Interviewer: How does a small helical binder grip a surface that mixes exposed hydrophobic side chains, charges of both signs and polar loops? That is the problem posed by this DUF2313 domain-containing protein from Paenibacillus.

The target sequence is: MYPTIQIPFEFTPFSVMSKTEAKEYYEWFLSIIPQRIELLQEYVELSGSHVQLDFSQDSLISLWEWFIPRIEQKKKTIEEIKEELDLVPDWMRPEVEQNVLKFSRDTETQIIDIGIYFSSVLIHSSNKLKWVVINKPRNHVDVNQPLLAGTGKIRLNPIRVVDVCTARALNDVGNINMLSDLYVWWREKLLNH

The starting 63-residue minibinder is: MIKLVEKFLKNKKYKRAFEKAISINLTEFAKYLSKVLSSSSSEKDLEENIKILFLDFGIDIDD

Computed backbone of the complex, before any changes:
């Protein structure tokens, strides 16, 4: 079982956090980064893997190779599927009706830690990359979430981006370069836009 | 907000971006589109949030 993430205070959904609640969450999130990377490294080692989380681009390749076969899915409830159907345009409904699987809790937690590590590799590569948070506007899709910023206005939500990358991996299981390619693309976007 | 997405599909750049995101992974695109729709309260907000979603799929609509 993969180590869980425990928030030591009451969690308020991001879209309705006060500024004080957002600051508390953000500072806590930054504080656990070293611990989560250490836990990820330890878990990978216990599985018998040679992956070293040394903040290199190459480590993203070996980490992804380790992760792909360990992606776990479970069934959505009927209520979960209905909720998703209510939120999409009619032309998307057939595909949503057929999407009966979601990531397991262990896989979701691993996605968070891989997102944290992915961000840390980016930050290691350039002193222009840093963690930030957007508090306004309140309806920004990433409001009050920890994000990466570079030299411009583009922001990276690394947990969401790795979640998308994990979903893509289900249809391309031999592609161990996906996360490293994502790193190259996002590094260029953050530093040059 | 769903009706506003249909309005964006009339724009050629947005239509192509929707088509590309769907071809990458319709299921995950639908998941995050639903979050964008629930978090947006105006056409401007929706457009900004949809562009962020496209970036998460590796699509820069302003290219």
């Amino acid at each position: 079982m993969y180590p869980t993430i425990q928030i030591p205070f009451e969690f308020t959904p991001f879209s309705v956090m006060s500024k004080t609640e957002a600051k508390e969450y953000y500072e806590w999130f930054l504080s656990i980064i070293p611990q989560r990377i250490e836990l990820l490294q330890e878990y990978v080692e216990l599985s018998g893997s040679h992956v070293q989380l040394d903040f290199s681009q190459d480590s993203l390749i070996s980490l992804w190779e380790w992760f792909i076969p360990r992606i776990e899915q479970k069934k959505k409830t009927i209520e979960e599927i209905k909720e998703e159907l209510d939120l999409v345009p009619d032309w998307m409904r057939p595909e949503v009706e057929q999407n009966v699987l979601k990531f397991s809790r262990d896989t979701e937690t691993q996605i968070i830690d891989i997102g944290i590590y992915f961000s840390s590799v980016l930050i290691h590569s350039s002193n222009k990359l840093k963690w930030v948070v957007i508090n306004k506007p309140r309806n920004h899709v990433d409001v009050n979430q920890p994000l990466l910023a570079g030299t411009g206005k583009i922001r990276l939500n690394p947990i969401r981006v790795v979640d998308v990358c994990t979903a893509r991996a289900l249809n391309d299981v031999g592609n161990i370069n996906m996360l490293s390619d994502l790193y190259v693309w996002w590094r260029e976007k953050l530093l040059n836009h | 907000m769903i009706k506003l997405v249909e309005k964006f599909l009339k724009n050629k750049k947005y239509k192509r971006a929707f088509e590309k995101a769907i071809s990458i992974n319709l299921t995950e695109f639908a998941k995050y589109l639903s979050k964008v729709l629930s978090s947006s309260s105006s056409e401007k907000d929706l457009e900004e949030n949809i562009k962020i979603l496209f970036l998460d799929f590796g699509i820069d609509i302003d290219d």

Designer: The binder covers the target's greasy W91 and M92, the loop around V141, and a helix bearing R160, D163 and V164. Every structure and outcome here is a model's prediction, untested by experiment. Each candidate is compared with the template, the best design so far.

Interviewer: Take E28→Y/L33→V/D63→Y. The binder's E28 lies against the target's A167, near the like-charged D163. L33 touches the target's M92, and D63 forms a salt bridge with its K189. What is the outcome?

Designer: Predicted binding is impaired, so the template stays. Y28 meets the target's F103, D163 and A167, V33 still touches M92, and Y63 trades the salt bridge for contact with H193. The lost charge pair or the shorter side chain at 33 could be responsible.

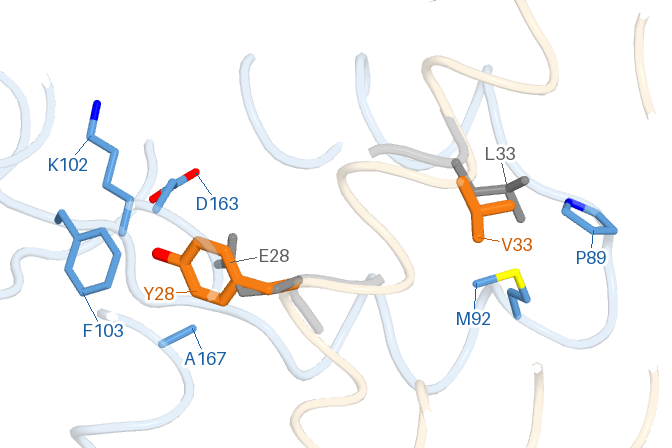
E28→Y and L33→V near target M92, F103, D163 and A167, with old side chains gray, new ones orange and target residues blue. The close-ups each come from a single predicted structure, whose polar contacts are dashed; the discussion ignores those that don't recur across predictions.

Interviewer: The binder's I52, in its fourth helix, rests on the target's H140 and V141. Is I52→T a gain-of-binding variant?

Designer: No, it is predicted to be neutral and is not kept. T52 holds V141 but leaves H140, with small contact shifts elsewhere. Threonine is branched like isoleucine, which may be enough here.

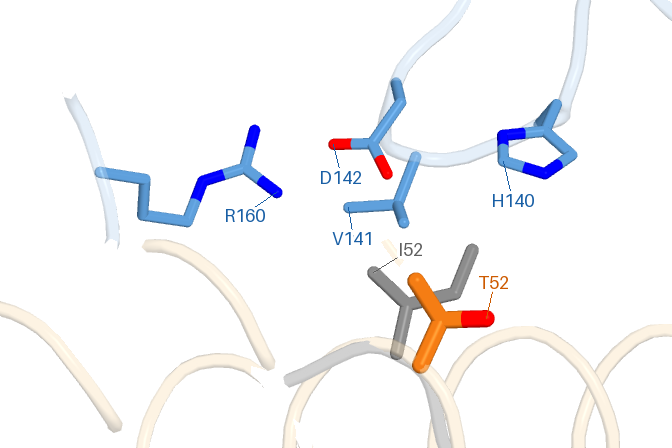
I52→T beside target H140 and V141.

Interviewer: In the same helix, N49 touches the target's V141 and hydrogen-bonds to the backbone of N139 and V141. Is N49→D a help, a hindrance or neither?

Designer: A major hindrance in the prediction, and the binder no longer finds a reliable placement. Asparagine's amide can both donate and accept hydrogen bonds, whereas charged aspartate only accepts. The edit probably removes a donor and presses a charge against the loop.

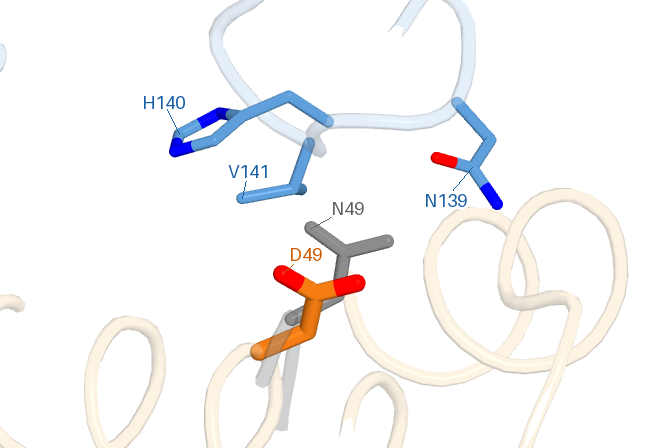
N49→D at target N139, H140 and V141.

Interviewer: S39, in the binder's third helix, only grazes the target's N139. Would you label S39→I a gain, a loss or neutral?

Designer: A predicted gain, and it becomes the template. I39 reaches the target's V141, probably covering hydrophobic surface that serine is too small and polar to use.

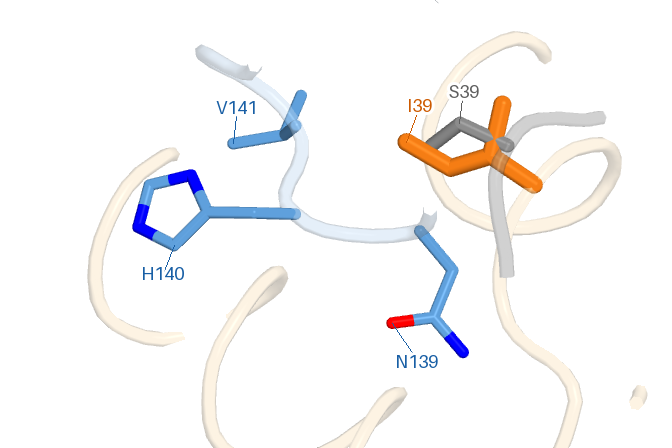
S39→I beside target N139, H140 and V141.

Interviewer: The binder's loop residue L26 leans on the target's E95. How does L26→K affect affinity?

Designer: Predicted affinity increases, so K26 is carried forward. It still lies against E95. Lysine offers a hydrocarbon stem and a positive tip, which plausibly suits an acidic neighbour better than leucine does.

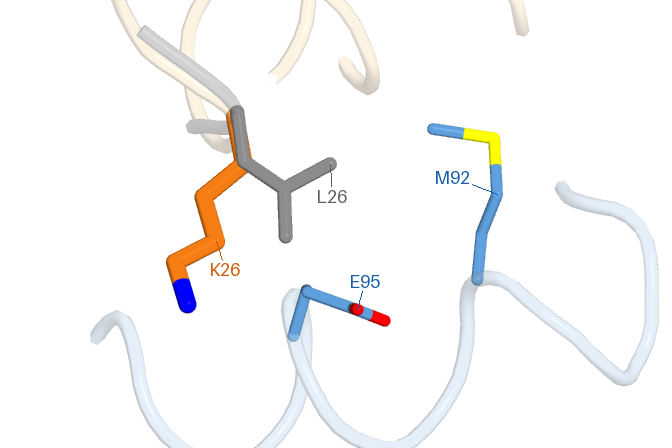
L26→K near target M92 and E95.

Interviewer: V36, in the binder's third helix, touches the target's V141. True or false: V36→M binds less tightly than the template.

Designer: True, according to the model, so valine stays. M36 makes no consistent contact with the target. The longer, flexible side chain may not fit where compact valine sits.

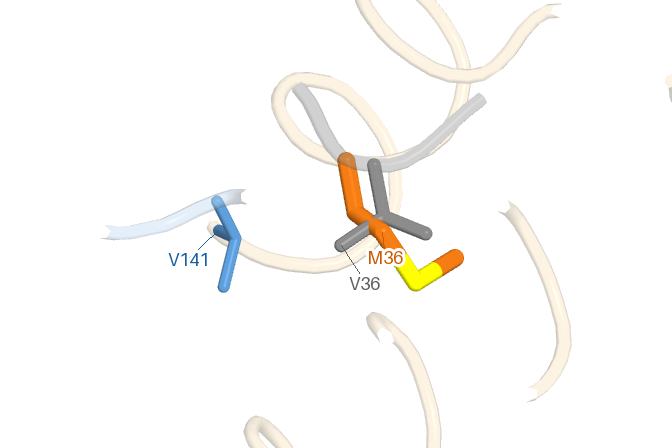
V36→M beside target V141.

Interviewer: The binder's E28 still sits on the target's A167, close to the acidic D163. How would you characterise E28→K?

Designer: Predicted binding improves, giving a new template. K28 forms a salt bridge with D163 and lies along V164 and A167. The binder's K31 loses its own bridge to D163 in this model, but replacing repulsion with attraction likely outweighs that.

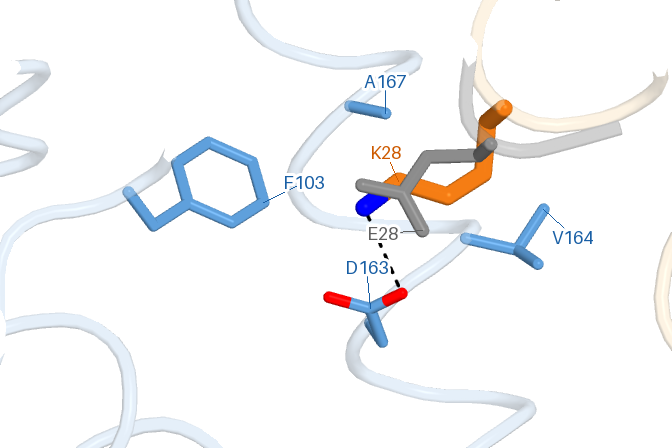
E28→K among target F103, D163, V164 and A167.

Interviewer: On this template, I52 again contacts the target's H140 and V141. Does I52→T gain binding now?

Designer: No, the prediction is again neutral, and isoleucine stays. T52 keeps only V141, while the binder's N49 picks up H140, perhaps making up the difference.

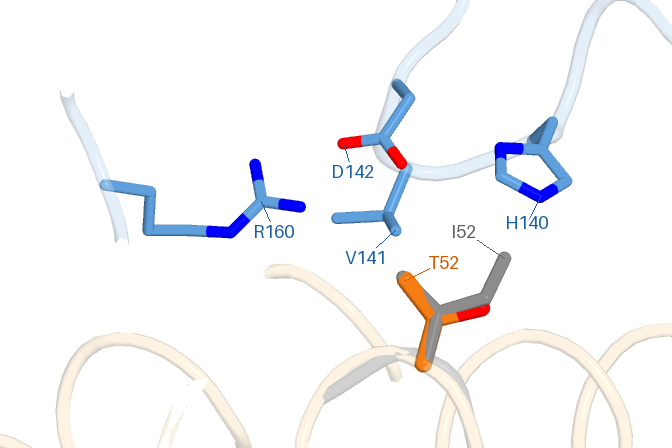
I52→T near target H140, V141, D142 and R160.

Interviewer: G58, in the loop after the binder's fourth helix, just brushes the target's W185. What is your verdict on G58→P?

Designer: A severe hindrance by prediction, leaving no trustworthy binding arrangement. So faint a contact hardly explains that. Glycine can adopt backbone angles forbidden to proline, so the likelier cause is a distorted turn at the helix end.

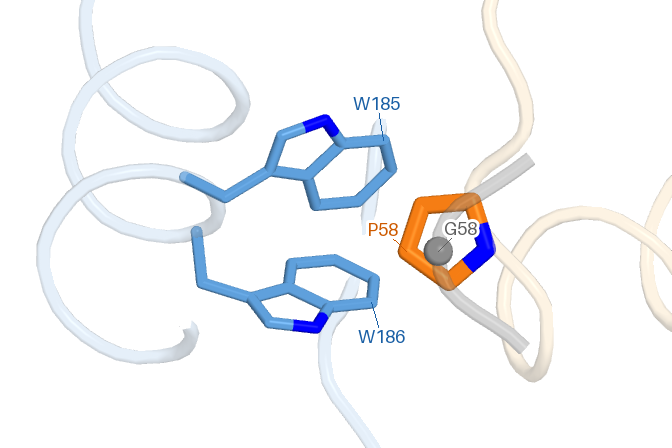
G58→P laid onto the earlier design's pose, near target W185 and W186.

Interviewer: The binder's Y32 lies on the target's R160 and V164 and hydrogen-bonds to D163. Is Y32→H a gain, a loss or neutral?

Designer: Neutral as modelled, and not adopted. H32 retains only R160. A ring against that arginine may suffice, though the contacts don't explain why the other losses cost so little.

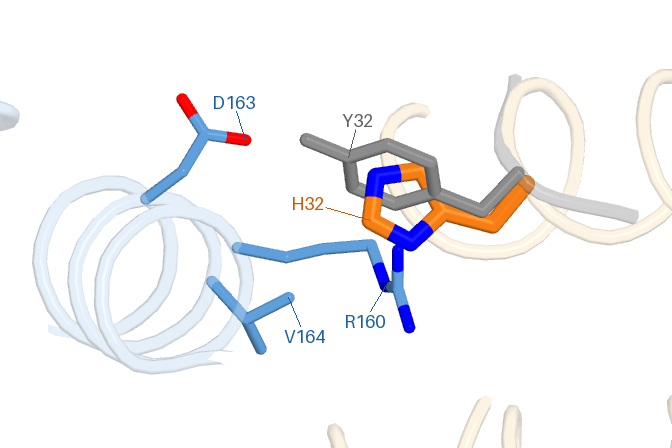
Y32→H beside target R160, D163 and V164.

Interviewer: Consider I24→L/L33→Q/D60→Q. The binder's I24 touches the target's R168, and L33 its M92. D60 lies against W185 and forms a salt bridge with K189. What happens to affinity?

Designer: Computed affinity falls sharply, so none is kept. L24 holds R168, but Q33 scarcely reaches W91 and M92. Q60 hydrogen-bonds to K189 instead of pairing charges. The binder's D63 also loses its bridge to K189, and D45 its packing against N139. A polar group in the greasy patch and the lost bridges are both plausible causes.

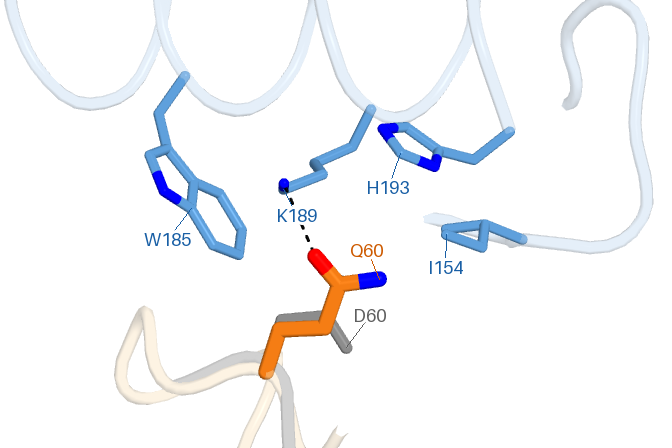
D60→Q near target W185, K189 and H193.

Interviewer: The binder's I39 sits on the target's V141. True or false: I39→V binds less tightly.

Designer: False; predicted binding is roughly equal, and I39 stays. V39 touches both N139 and V141. Elsewhere the binder's L55 gains the target's I154, and K28 leaves V164. Either branched hydrophobic residue seems adequate at 39.

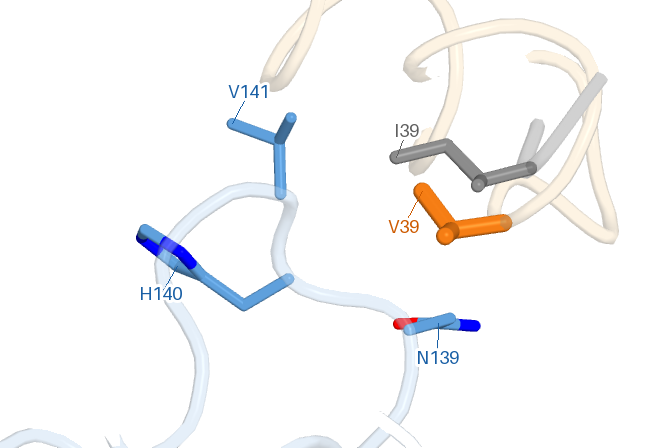
I39→V beside target N139, H140 and V141.

Interviewer: Take K26→S/I52→T/D56→S. In the template, K26 now forms a salt bridge with the target's E95, and I52 touches H140 and V141. D56, in the fourth helix, lies on V161 and pairs with R160. How would you characterise this candidate?

Designer: Predicted binding is essentially unchanged, as is the template. S26 still touches E95, T52 keeps V141, and S56 hydrogen-bonds to R160. The binder's K28 moves from V164 to F103, and N49 gains H140. Neither lost salt bridge looks indispensable, though opposing effects could be cancelling.

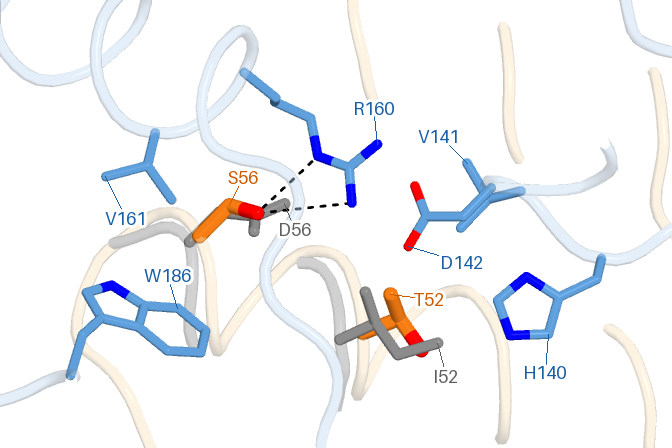
D56→S and I52→T near target H140, V141, R160 and V161.

Interviewer: Consider K26→E/I52→V/L55→A. The binder's K26 pairs with the target's E95, I52 meets H140 and V141, and L55 spans W185 and W186. Is this a gain of binding?

Designer: No, it is predicted to lose binding and is dropped. E26 puts a negative charge beside E95, V52 keeps only V141, and A55 only W186. Since threonine is tolerated at 52, I suspect the repulsion or the thinner tryptophan contact, but neither is isolated.

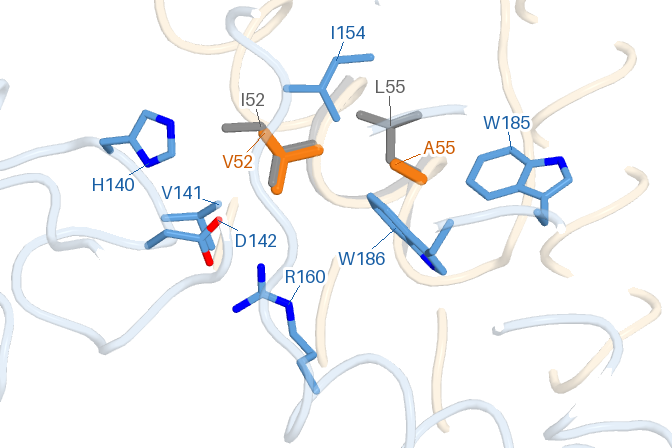
I52→V and L55→A near target H140, V141, W185 and W186.

Interviewer: A30, early in the binder's third helix, is only marginally in reach of the target's M92 and E95. Does A30→S help or hinder?

Designer: Neither, really, in the prediction, so alanine stays. S30 is just as marginal, while the binder's S34 replaces L33 against M92. The added hydroxyl apparently finds nothing useful to do.

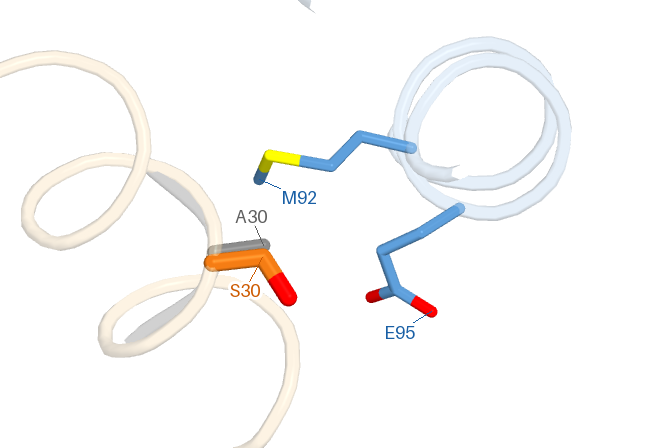
A30→S near target M92 and E95.

Interviewer: Take A30→P/L53→I/D56→S. The binder's A30 skims the target's M92 and E95, and L53, in the fourth helix, has no stable target contact. D56 touches V161 and pairs with R160. Gain, loss or neutral?

Designer: A predicted gain, and all three edits are kept. P30 settles on M92 and V96, I53 reaches V141 and R160, and S56 hydrogen-bonds to R160. The binder's N25 switches its backbone partner from A167 to V164, T27 adds a hydrogen bond to N99, I22 gains M92, and L55 leaves W185. Proline is often tolerated in a helix's first turn, and the added hydrophobic contact may explain the gain, but no single edit can be credited.

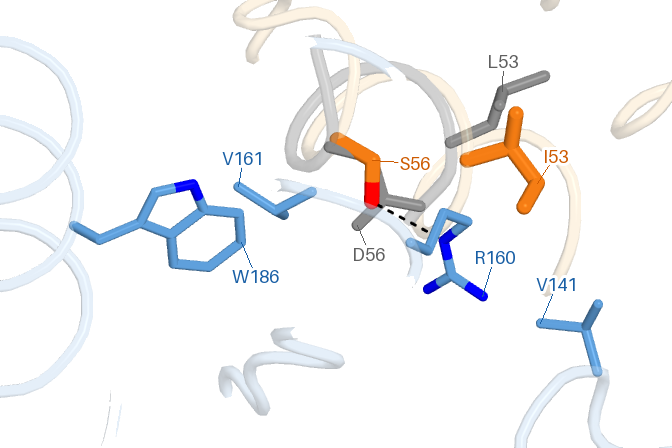
D56→S and L53→I near target V141, R160 and V161.

Interviewer: Which design is best overall?

Designer: That one, carrying L26→K/E28→K/A30→P/S39→I/L53→I/D56→S. It is predicted to bind far better than the start, with a confidently modelled interface.

Its sequence is: MIKLVEKFLKNKKYKRAFEKAISINKTKFPKYLSKVLSISSSEKDLEENIKIIFLSFGIDIDD

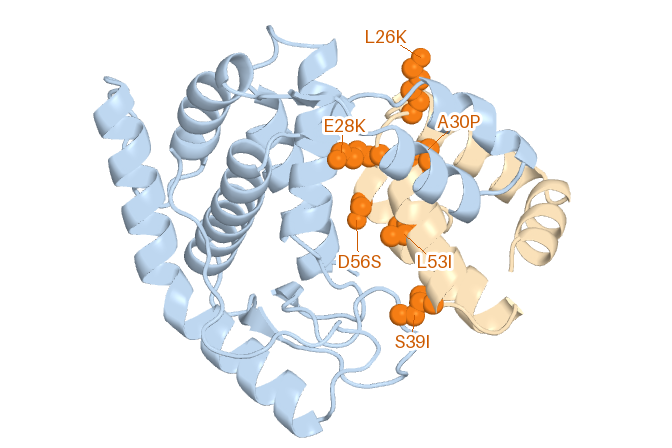
The whole final complex, target pale blue and binder pale orange, with side chains that differ from the start as orange spheres.

Interviewer: What does this target want from a binder?

Designer: Around the target's N139 and V141, the predictions favor asparagine at binder position 49 to engage the backbone, compact valine at 36, and isoleucine or valine at 39. Position 52 also accepts threonine. They favor lysine at 26 and 28, facing the target's E95 and D163, with the clearer salt bridge at 28.

The best model covers the target's W91 and M92 with hydrophobic binder residues, including I22, F29, P30 and L33. It sets Y32, I53 and S56 against R160, L55 against W186, and D60 and D63 against K189. Support for the residues at 30, 33, 53, 55, 56, 60 and 63 comes from combined edits, so it is less certain.

The predictions argue against aspartate at 49, proline in place of G58, methionine at 36, and acids facing the target's acids. More tentatively, they discourage making 33 smaller or polar, trimming 55, or removing the negative charges beside K189.